Student: The target is a transcriptional regulator from Sphingomonadales.

Target sequence: MQPTDFLSIVTPAAKDRFTIGELSSEFGVTARTIRFYESEGLLSPAREGQARIYSKRDRARLGWILRGKRVGFSLADIAELLDMYENAGPAKQRRALADRVEGRVEALEAQRDDLEATIAELQQFLNTLQTLPAEAGISERTS

Starting binder: PESFYRRLFPSPEDFARFVNDFLDIPGSDLEGIDLLIKLARILIERYPEYAEIAELVIEELERRR

Structure prediction before any mutation:
Amino acid sequence: MQPTDFLSIVTPAAKDRFTIGELSSEFGVTARTIRFYESEGLLSPAREGQARIYSKRDRARLGWILRGKRVGFSLADIAELLDMYENAGPAKQRRALADRVEGRVEALEAQRDDLEATIAELQQFLNTLQTLPAEAGISERTS
Amino acid sequence: PESFYRRLFPSPEDFARFVNDFLDIPGSDLEGIDLLIKLARILIERYPEYAEIAELVIEELERRR
């Protein structure tokens, strides 16, 4: 990586106005997806004529939405965390995030337990199927 | 697990842009800076391709503490 390229990534950008095409290209999502998040109230672009102009805030929110979705948070969870940041600040948002992560861990642990129980039931059924020809073993008397 | 941090930050450049957006927010958020430093160290430890960028990110974050 060239030093100039790294500086452009690390140094805060001065740009604070984005078209839907620019956001679509940057984040690798369709304009329809971006408009969907606007319709859900997660993004609030300004209108300039018929064009939608997204702010730095909208760009940051889009980034958060996509990261949350990639790691398995519901859109409702993401919306709540985004609103908490703006209403109560980053410290309260981090605590709420920790609570949501804990809840997700618990849900995943329950899913694991259910899966393990299902596997055990299938293993027992498999054993039953595999012993059907073993009537000689079943007919043996216990001594 | 490897997939969680890579799903959160799919590339070193994505992590750097995320940190850049954080630094553009006015005001001091020392807990946020500390969290990002910890995340960068996890990325360095687990994913060698992140090391060059994540180390530069740590240097910048430490300068702002």

Tutor: Every structure and outcome here is a model's prediction, with nothing measured at the bench.

Student: What happens when binder leucine 8 goes to glycine and aspartate 24 to tyrosine?

Tutor: Leu8 rests against target Val71 and makes a backbone hydrogen bond to Arg70, while Asp24 forms a salt bridge with target Lys56. This design scores far below the start and has no reliable pose. Glycine removes a hydrophobic side chain and may loosen the first helix, though the two substitutions aren't separated here.

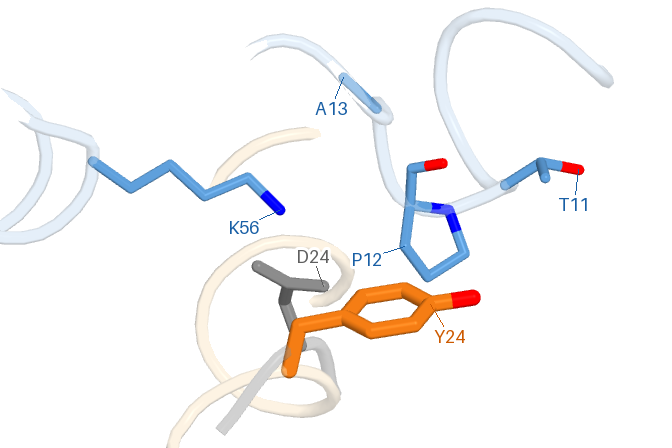
Aspartate 24 to tyrosine, overlaid on the earlier pose near target Pro12 and Lys56, with the old side chain gray, the new orange and target residues blue. Here and below, any dashes link polar atoms that lie close in one sampled model; the text goes by what most predictions agree on, which may be fewer bonds.

Student: And glutamate 31 to lysine?

Tutor: Glu31 pairs with target Arg94. The substitution is predicted to be harmful, and the binder's placement becomes uncertain. Reversing the charge probably turns attraction into repulsion.

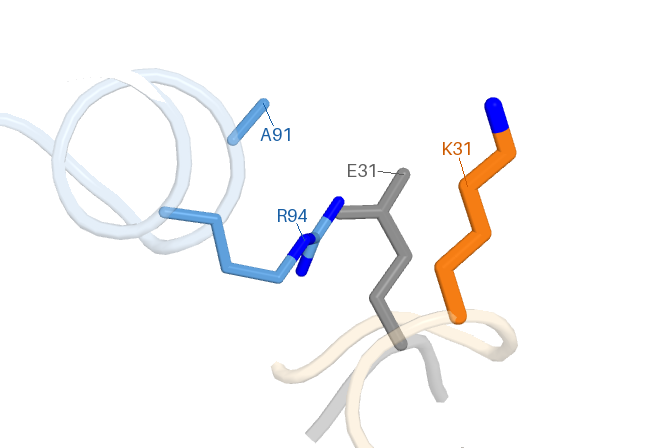
Glutamate 31 to lysine, beside target Ala91 and Arg94.

Student: What about alanine 16 to glycine, aspartate 24 to glutamine and aspartate 29 to glutamine?

Tutor: Ala16 has no consistent contact, Asp24 pairs with target Lys56, and Asp29 meets target Pro90 and Arg94. The calculation strongly disfavors this design and settles on no pose. Removing two salt bridges could contribute, as could a flexible glycine within a helix.

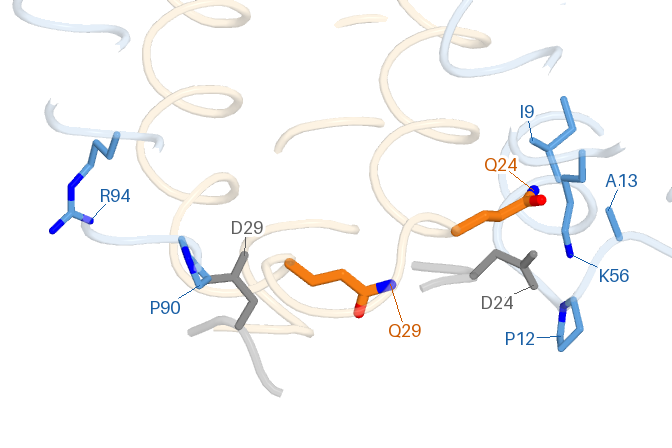
Aspartate 24 to glutamine and aspartate 29 to glutamine, with target Lys56, Pro90 and Arg94.

Student: How does isoleucine 25 to phenylalanine fare?

Tutor: Ile25 lies against target Tyr85. The modelled interface improves, making this the current lead. Phe25 contacts target Ala60 instead, and binder Glu31 adds packing against Arg94. The broader ring probably fills the space beside Ala60 better.

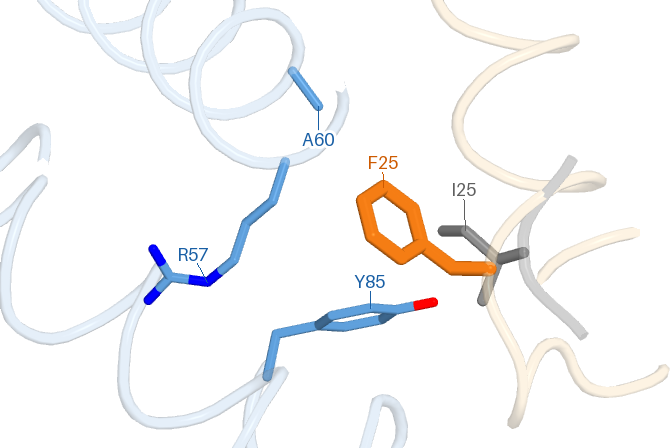
Isoleucine 25 to phenylalanine, among target Arg57, Ala60 and Tyr85.

Student: Then glycine 27 to valine?

Tutor: Gly27, in a loop, only grazes target Pro90. The substitution is predicted to be harmless, scoring about level with the current lead, which stays. Valine finds no lasting contact, so it seems to add little.

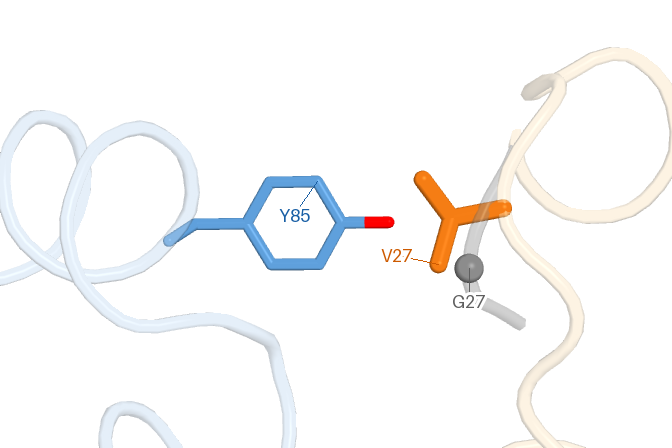
Glycine 27 to valine, shown with target Tyr85.

Student: Take phenylalanine 4 to methionine, arginine 7 to phenylalanine and leucine 56 to histidine.

Tutor: Phe4 touches target Val71, Arg7 packs and hydrogen-bonds with target Arg70, and Leu56 touches target Phe6. This is expected to be a weaker binder than the current lead. Met4 and His56 keep those partners, but Phe7 retains only the backbone bond. Binder Arg17 also comes near target Arg67, a like charge. Either effect could matter.

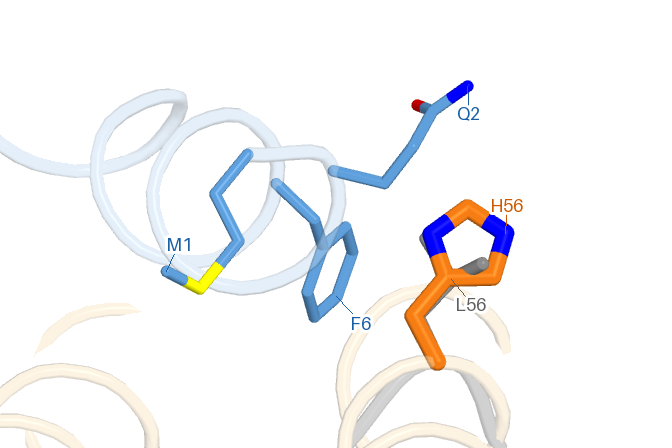
Leucine 56 to histidine, near target Met1, Gln2 and Phe6.

Student: What of serine 3 to glycine with aspartate 24 to tyrosine?

Tutor: Ser3 has no regular partner, and Asp24 still pairs with target Lys56. The design scores above the current lead and replaces it. Gly3 stays out of contact, while Tyr24 lies against target Pro12 and Lys56, and binder Phe25 gains target Arg57. A ring against proline and lysine's carbon chain may outweigh the salt bridge, although Gly3 could contribute. It also suggests that Gly8 was the trouble in the first design.

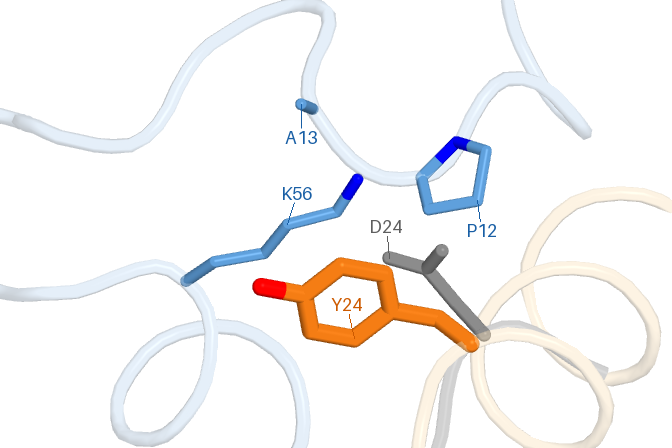
Aspartate 24 to tyrosine, beside target Pro12, Ala13 and Lys56.

Student: Suppose phenylalanine 25 goes to methionine and leucine 56 to alanine.

Tutor: Phe25 now spans target Lys56, Arg57 and Ala60, and Leu56 touches target Met1. The modelled interface deteriorates relative to the current lead. Met25 keeps only Ala60, and Ala56 loses contact. Both give up hydrophobic surface, so either may be responsible.

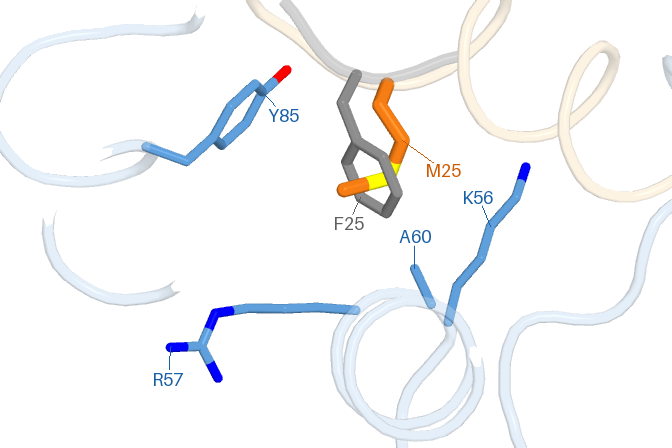
Phenylalanine 25 to methionine, with target Lys56, Arg57, Ala60 and Tyr85.

Student: And arginine 7 to asparagine with phenylalanine 18 to glutamine?

Tutor: Arg7 makes two hydrogen bonds with target Arg70, and Phe18 sits against target Trp64 and Arg67. The pair scores far below the current lead. Asn7 keeps one bond, Gln18 bonds to Arg67 but leaves Trp64, and binder Leu8 loses Arg67. A polar amide may suit the tryptophan's surroundings poorly, but Asn7 could share the blame.

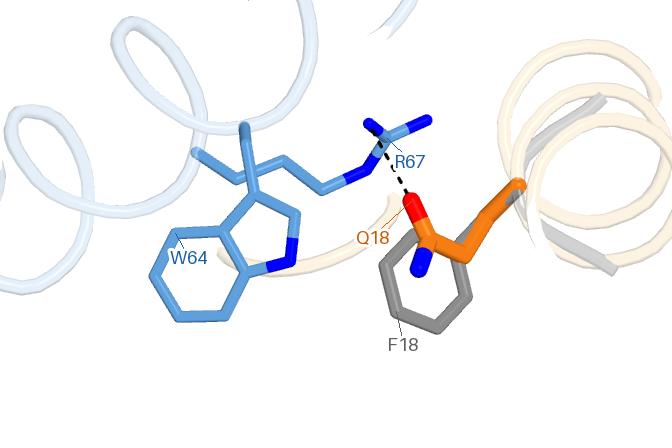
Phenylalanine 18 to glutamine, next to target Trp64 and Arg67.

Student: How about aspartate 14 to glutamate and glutamate 31 to glutamine?

Tutor: Asp14 forms a salt bridge with target Arg67, and Glu31 with target Arg94. The calculation disfavors the pair against the current lead. Glu14 merely brushes Arg70, and Gln31 holds Arg94 by a hydrogen bond. Binder Asp21 picks up Arg67, apparently without compensating. Reach as well as charge seems to matter.

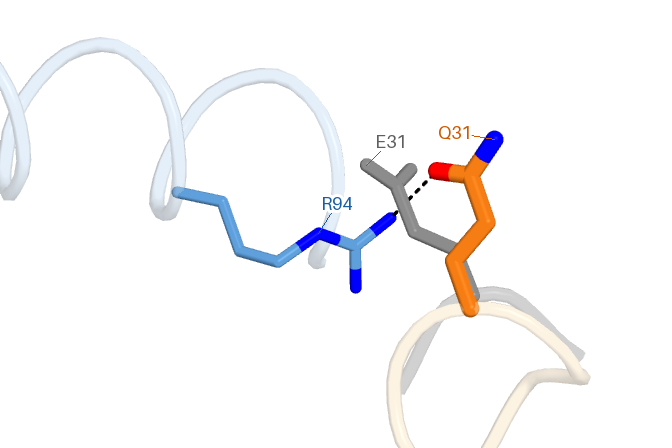
Glutamate 31 to glutamine, beside target Arg94.

Student: What comes of phenylalanine 18 to alanine, phenylalanine 22 to leucine and proline 26 to histidine?

Tutor: Phe18 contacts target Trp64 and Arg67, Phe22 has no stable partner, and Pro26 just skims target Tyr85. This is expected to be a much stronger binder and becomes the current lead. Ala18 keeps both partners and adds a backbone hydrogen bond to Trp64. Leu22 meets Trp64 and Tyr85. His26 bonds to the backbone of target Tyr85 and Glu86 and touches Tyr85, Gly89 and Pro90. Binder Phe9 also reaches Trp64.

Smaller side chains may let the helix settle closer, while histidine offers hydrogen bonding that proline's ring cannot. None of the three is tested alone.

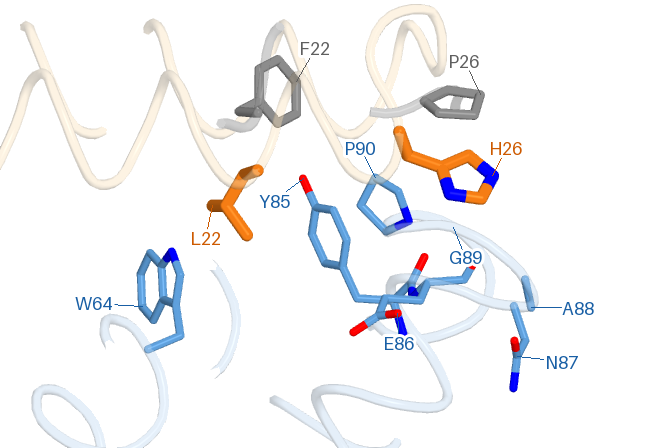
Proline 26 to histidine and phenylalanine 22 to leucine, with target Trp64, Tyr85, Glu86 and Pro90.

Student: What does leucine 8 to valine do?

Tutor: Leu8 sits against target Arg67 and Val71, with a backbone bond to Arg70. Valine is predicted to be harmful, so the current lead stands. The same contacts remain and don't explain the drop. Perhaps the shorter side chain fits less snugly or supports the helix less well.

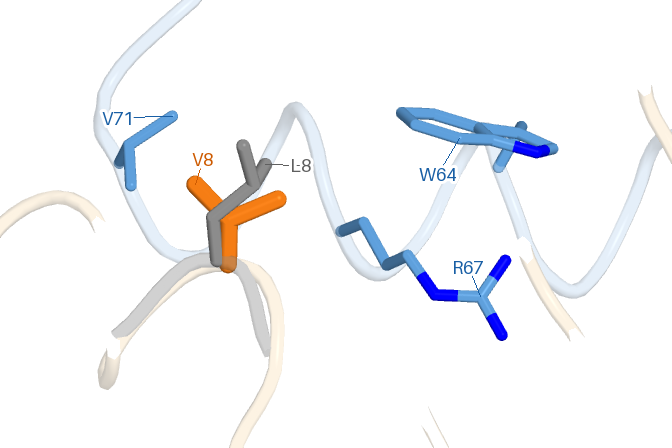
Leucine 8 to valine, near target Trp64, Arg67 and Val71.

Student: Consider arginine 17 to glutamine, tyrosine 24 to aspartate and phenylalanine 25 to alanine.

Tutor: On the target, Arg17 touches Val10, Tyr24 covers Lys56 and Arg57, and Phe25 reaches Ala60, Arg61, Tyr85 and Glu86. The modelled interface deteriorates sharply from the current lead, and the pose shifts. Gln17 adds a bond to target Thr11, Asp24 regains its salt bridge, and Ala25 meets Lys56 and Arg57, but binder Leu22 and His26 stop packing against Tyr85. Losing both rings plausibly unseats this region.

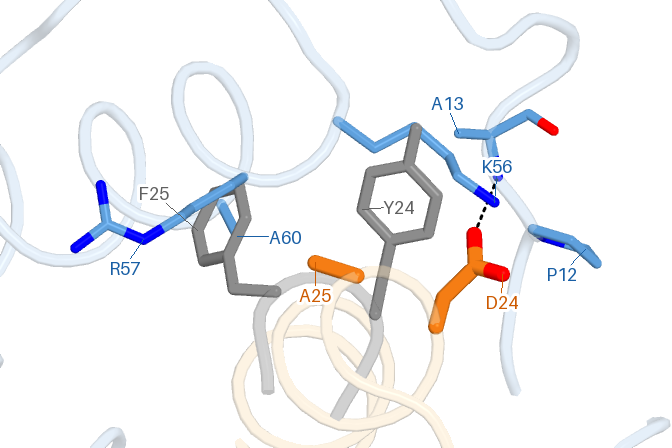
Phenylalanine 25 to alanine and tyrosine 24 to aspartate, with the old binder overlaid on the new pose near target Lys56, Arg57 and Ala60.

Student: And leucine 8 to serine, glutamate 31 to serine and isoleucine 53 to phenylalanine?

Tutor: Leu8 contacts target Arg67, Arg70 and Val71, Glu31 meets target Ala91 and Arg94, and Ile53 has no dependable contact. The design scores far below the current lead, with no trustworthy pose. Both serines alter positions where single substitutions were already disfavored, though Phe53's part is unknown.

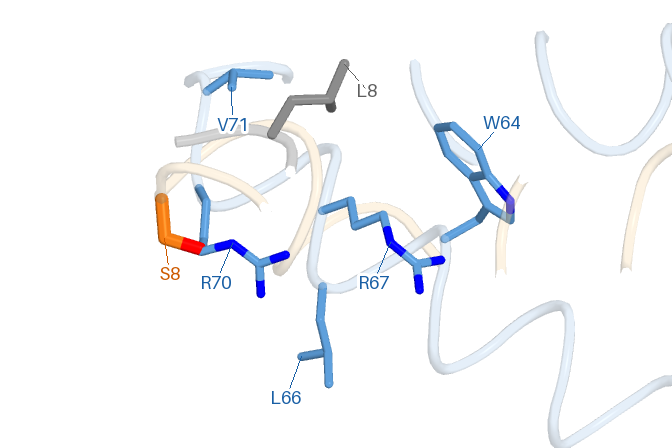
Leucine 8 to serine, overlaid on the earlier pose near target Arg67, Arg70 and Val71.

Student: What about phenylalanine 9 to arginine with glutamate 59 to leucine?

Tutor: Phe9 rests against target Trp64 and Arg67, while Glu59 has no persistent partner. The pair is predicted to be very harmful to the current lead, leaving the pose unresolved. Swapping a ring for a positive charge beside Arg67 is the likelier cause.

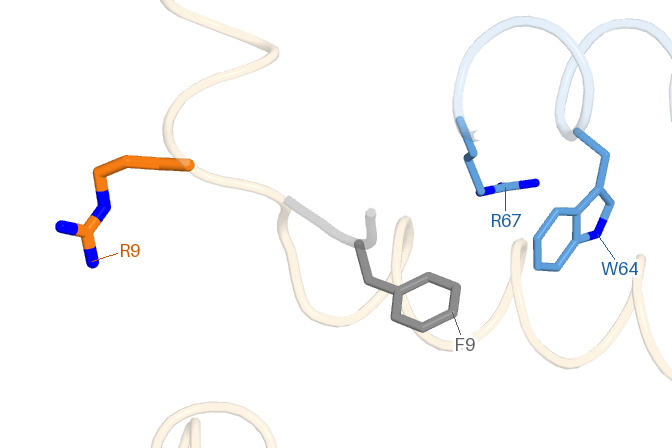
Phenylalanine 9 to arginine, overlaid on the earlier pose beside target Trp64 and Arg67.

Student: And phenylalanine 4 to tyrosine, leucine 22 to isoleucine and isoleucine 53 to leucine?

Tutor: Phe4 touches target Val71, Leu22 bridges target Trp64 and Tyr85, and Ile53 remains without a partner. This is expected to be a much weaker binder than the current lead. Tyr4 keeps Val71 and Leu53 gains nothing, but Ile22 loses Tyr85, and binder Phe9 and Ala18 lose interactions with Trp64. Isoleucine's different branching may disturb that cluster, though it isn't isolated.

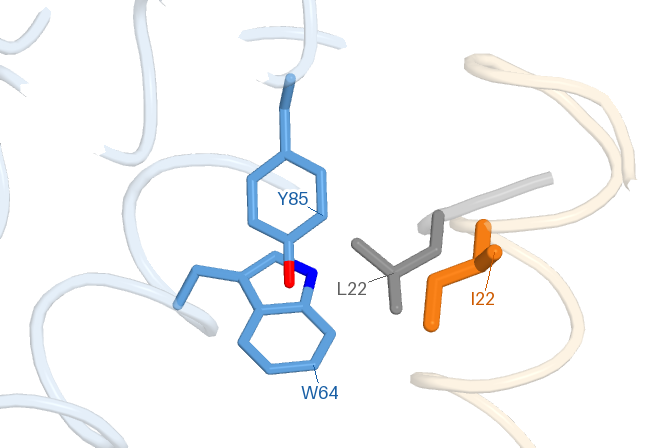
Leucine 22 to isoleucine, with target Trp64 and Tyr85.

Student: Which design comes out best?

Tutor: The one carrying Gly3, Ala18, Leu22, Tyr24, Phe25 and His26. It scores far above the start, with a confidently predicted interface.

Its sequence: PEGFYRRLFPSPEDFARAVNDLLYFHGSDLEGIDLLIKLARILIERYPEYAEIAELVIEELERRR

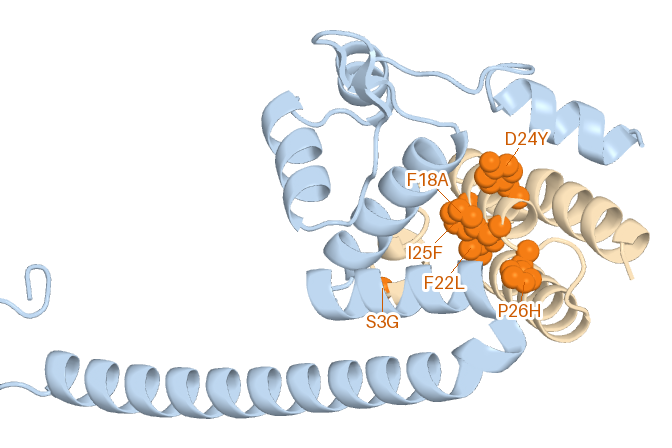
The whole final complex, with the target pale blue, the binder pale orange and side chains that differ from the start as orange spheres.

Student: So what does this target want from a binder?

Tutor: The predictions favor hydrophobic packing flanked by acidic side chains. Binder Phe4 and Leu8 cover target Val71, Arg7 bonds to target Arg70, and Phe9, a small Ala18 and Leu22 gather around target Trp64. Aromatic rings at binder positions 24 and 25 suit the target's Lys56 to Arg61 stretch, and His26 bonds to its backbone at Tyr85 and Glu86. Binder Asp14 and Glu31 pair with target Arg67 and Arg94.

The calculation disfavors shortening Leu8 or putting a positive charge at 31. With less certainty, since these come in groups, it also disfavors arginine at 9, glutamate at 14, glutamine at 18, isoleucine at 22 and losing the rings at 24 and 25.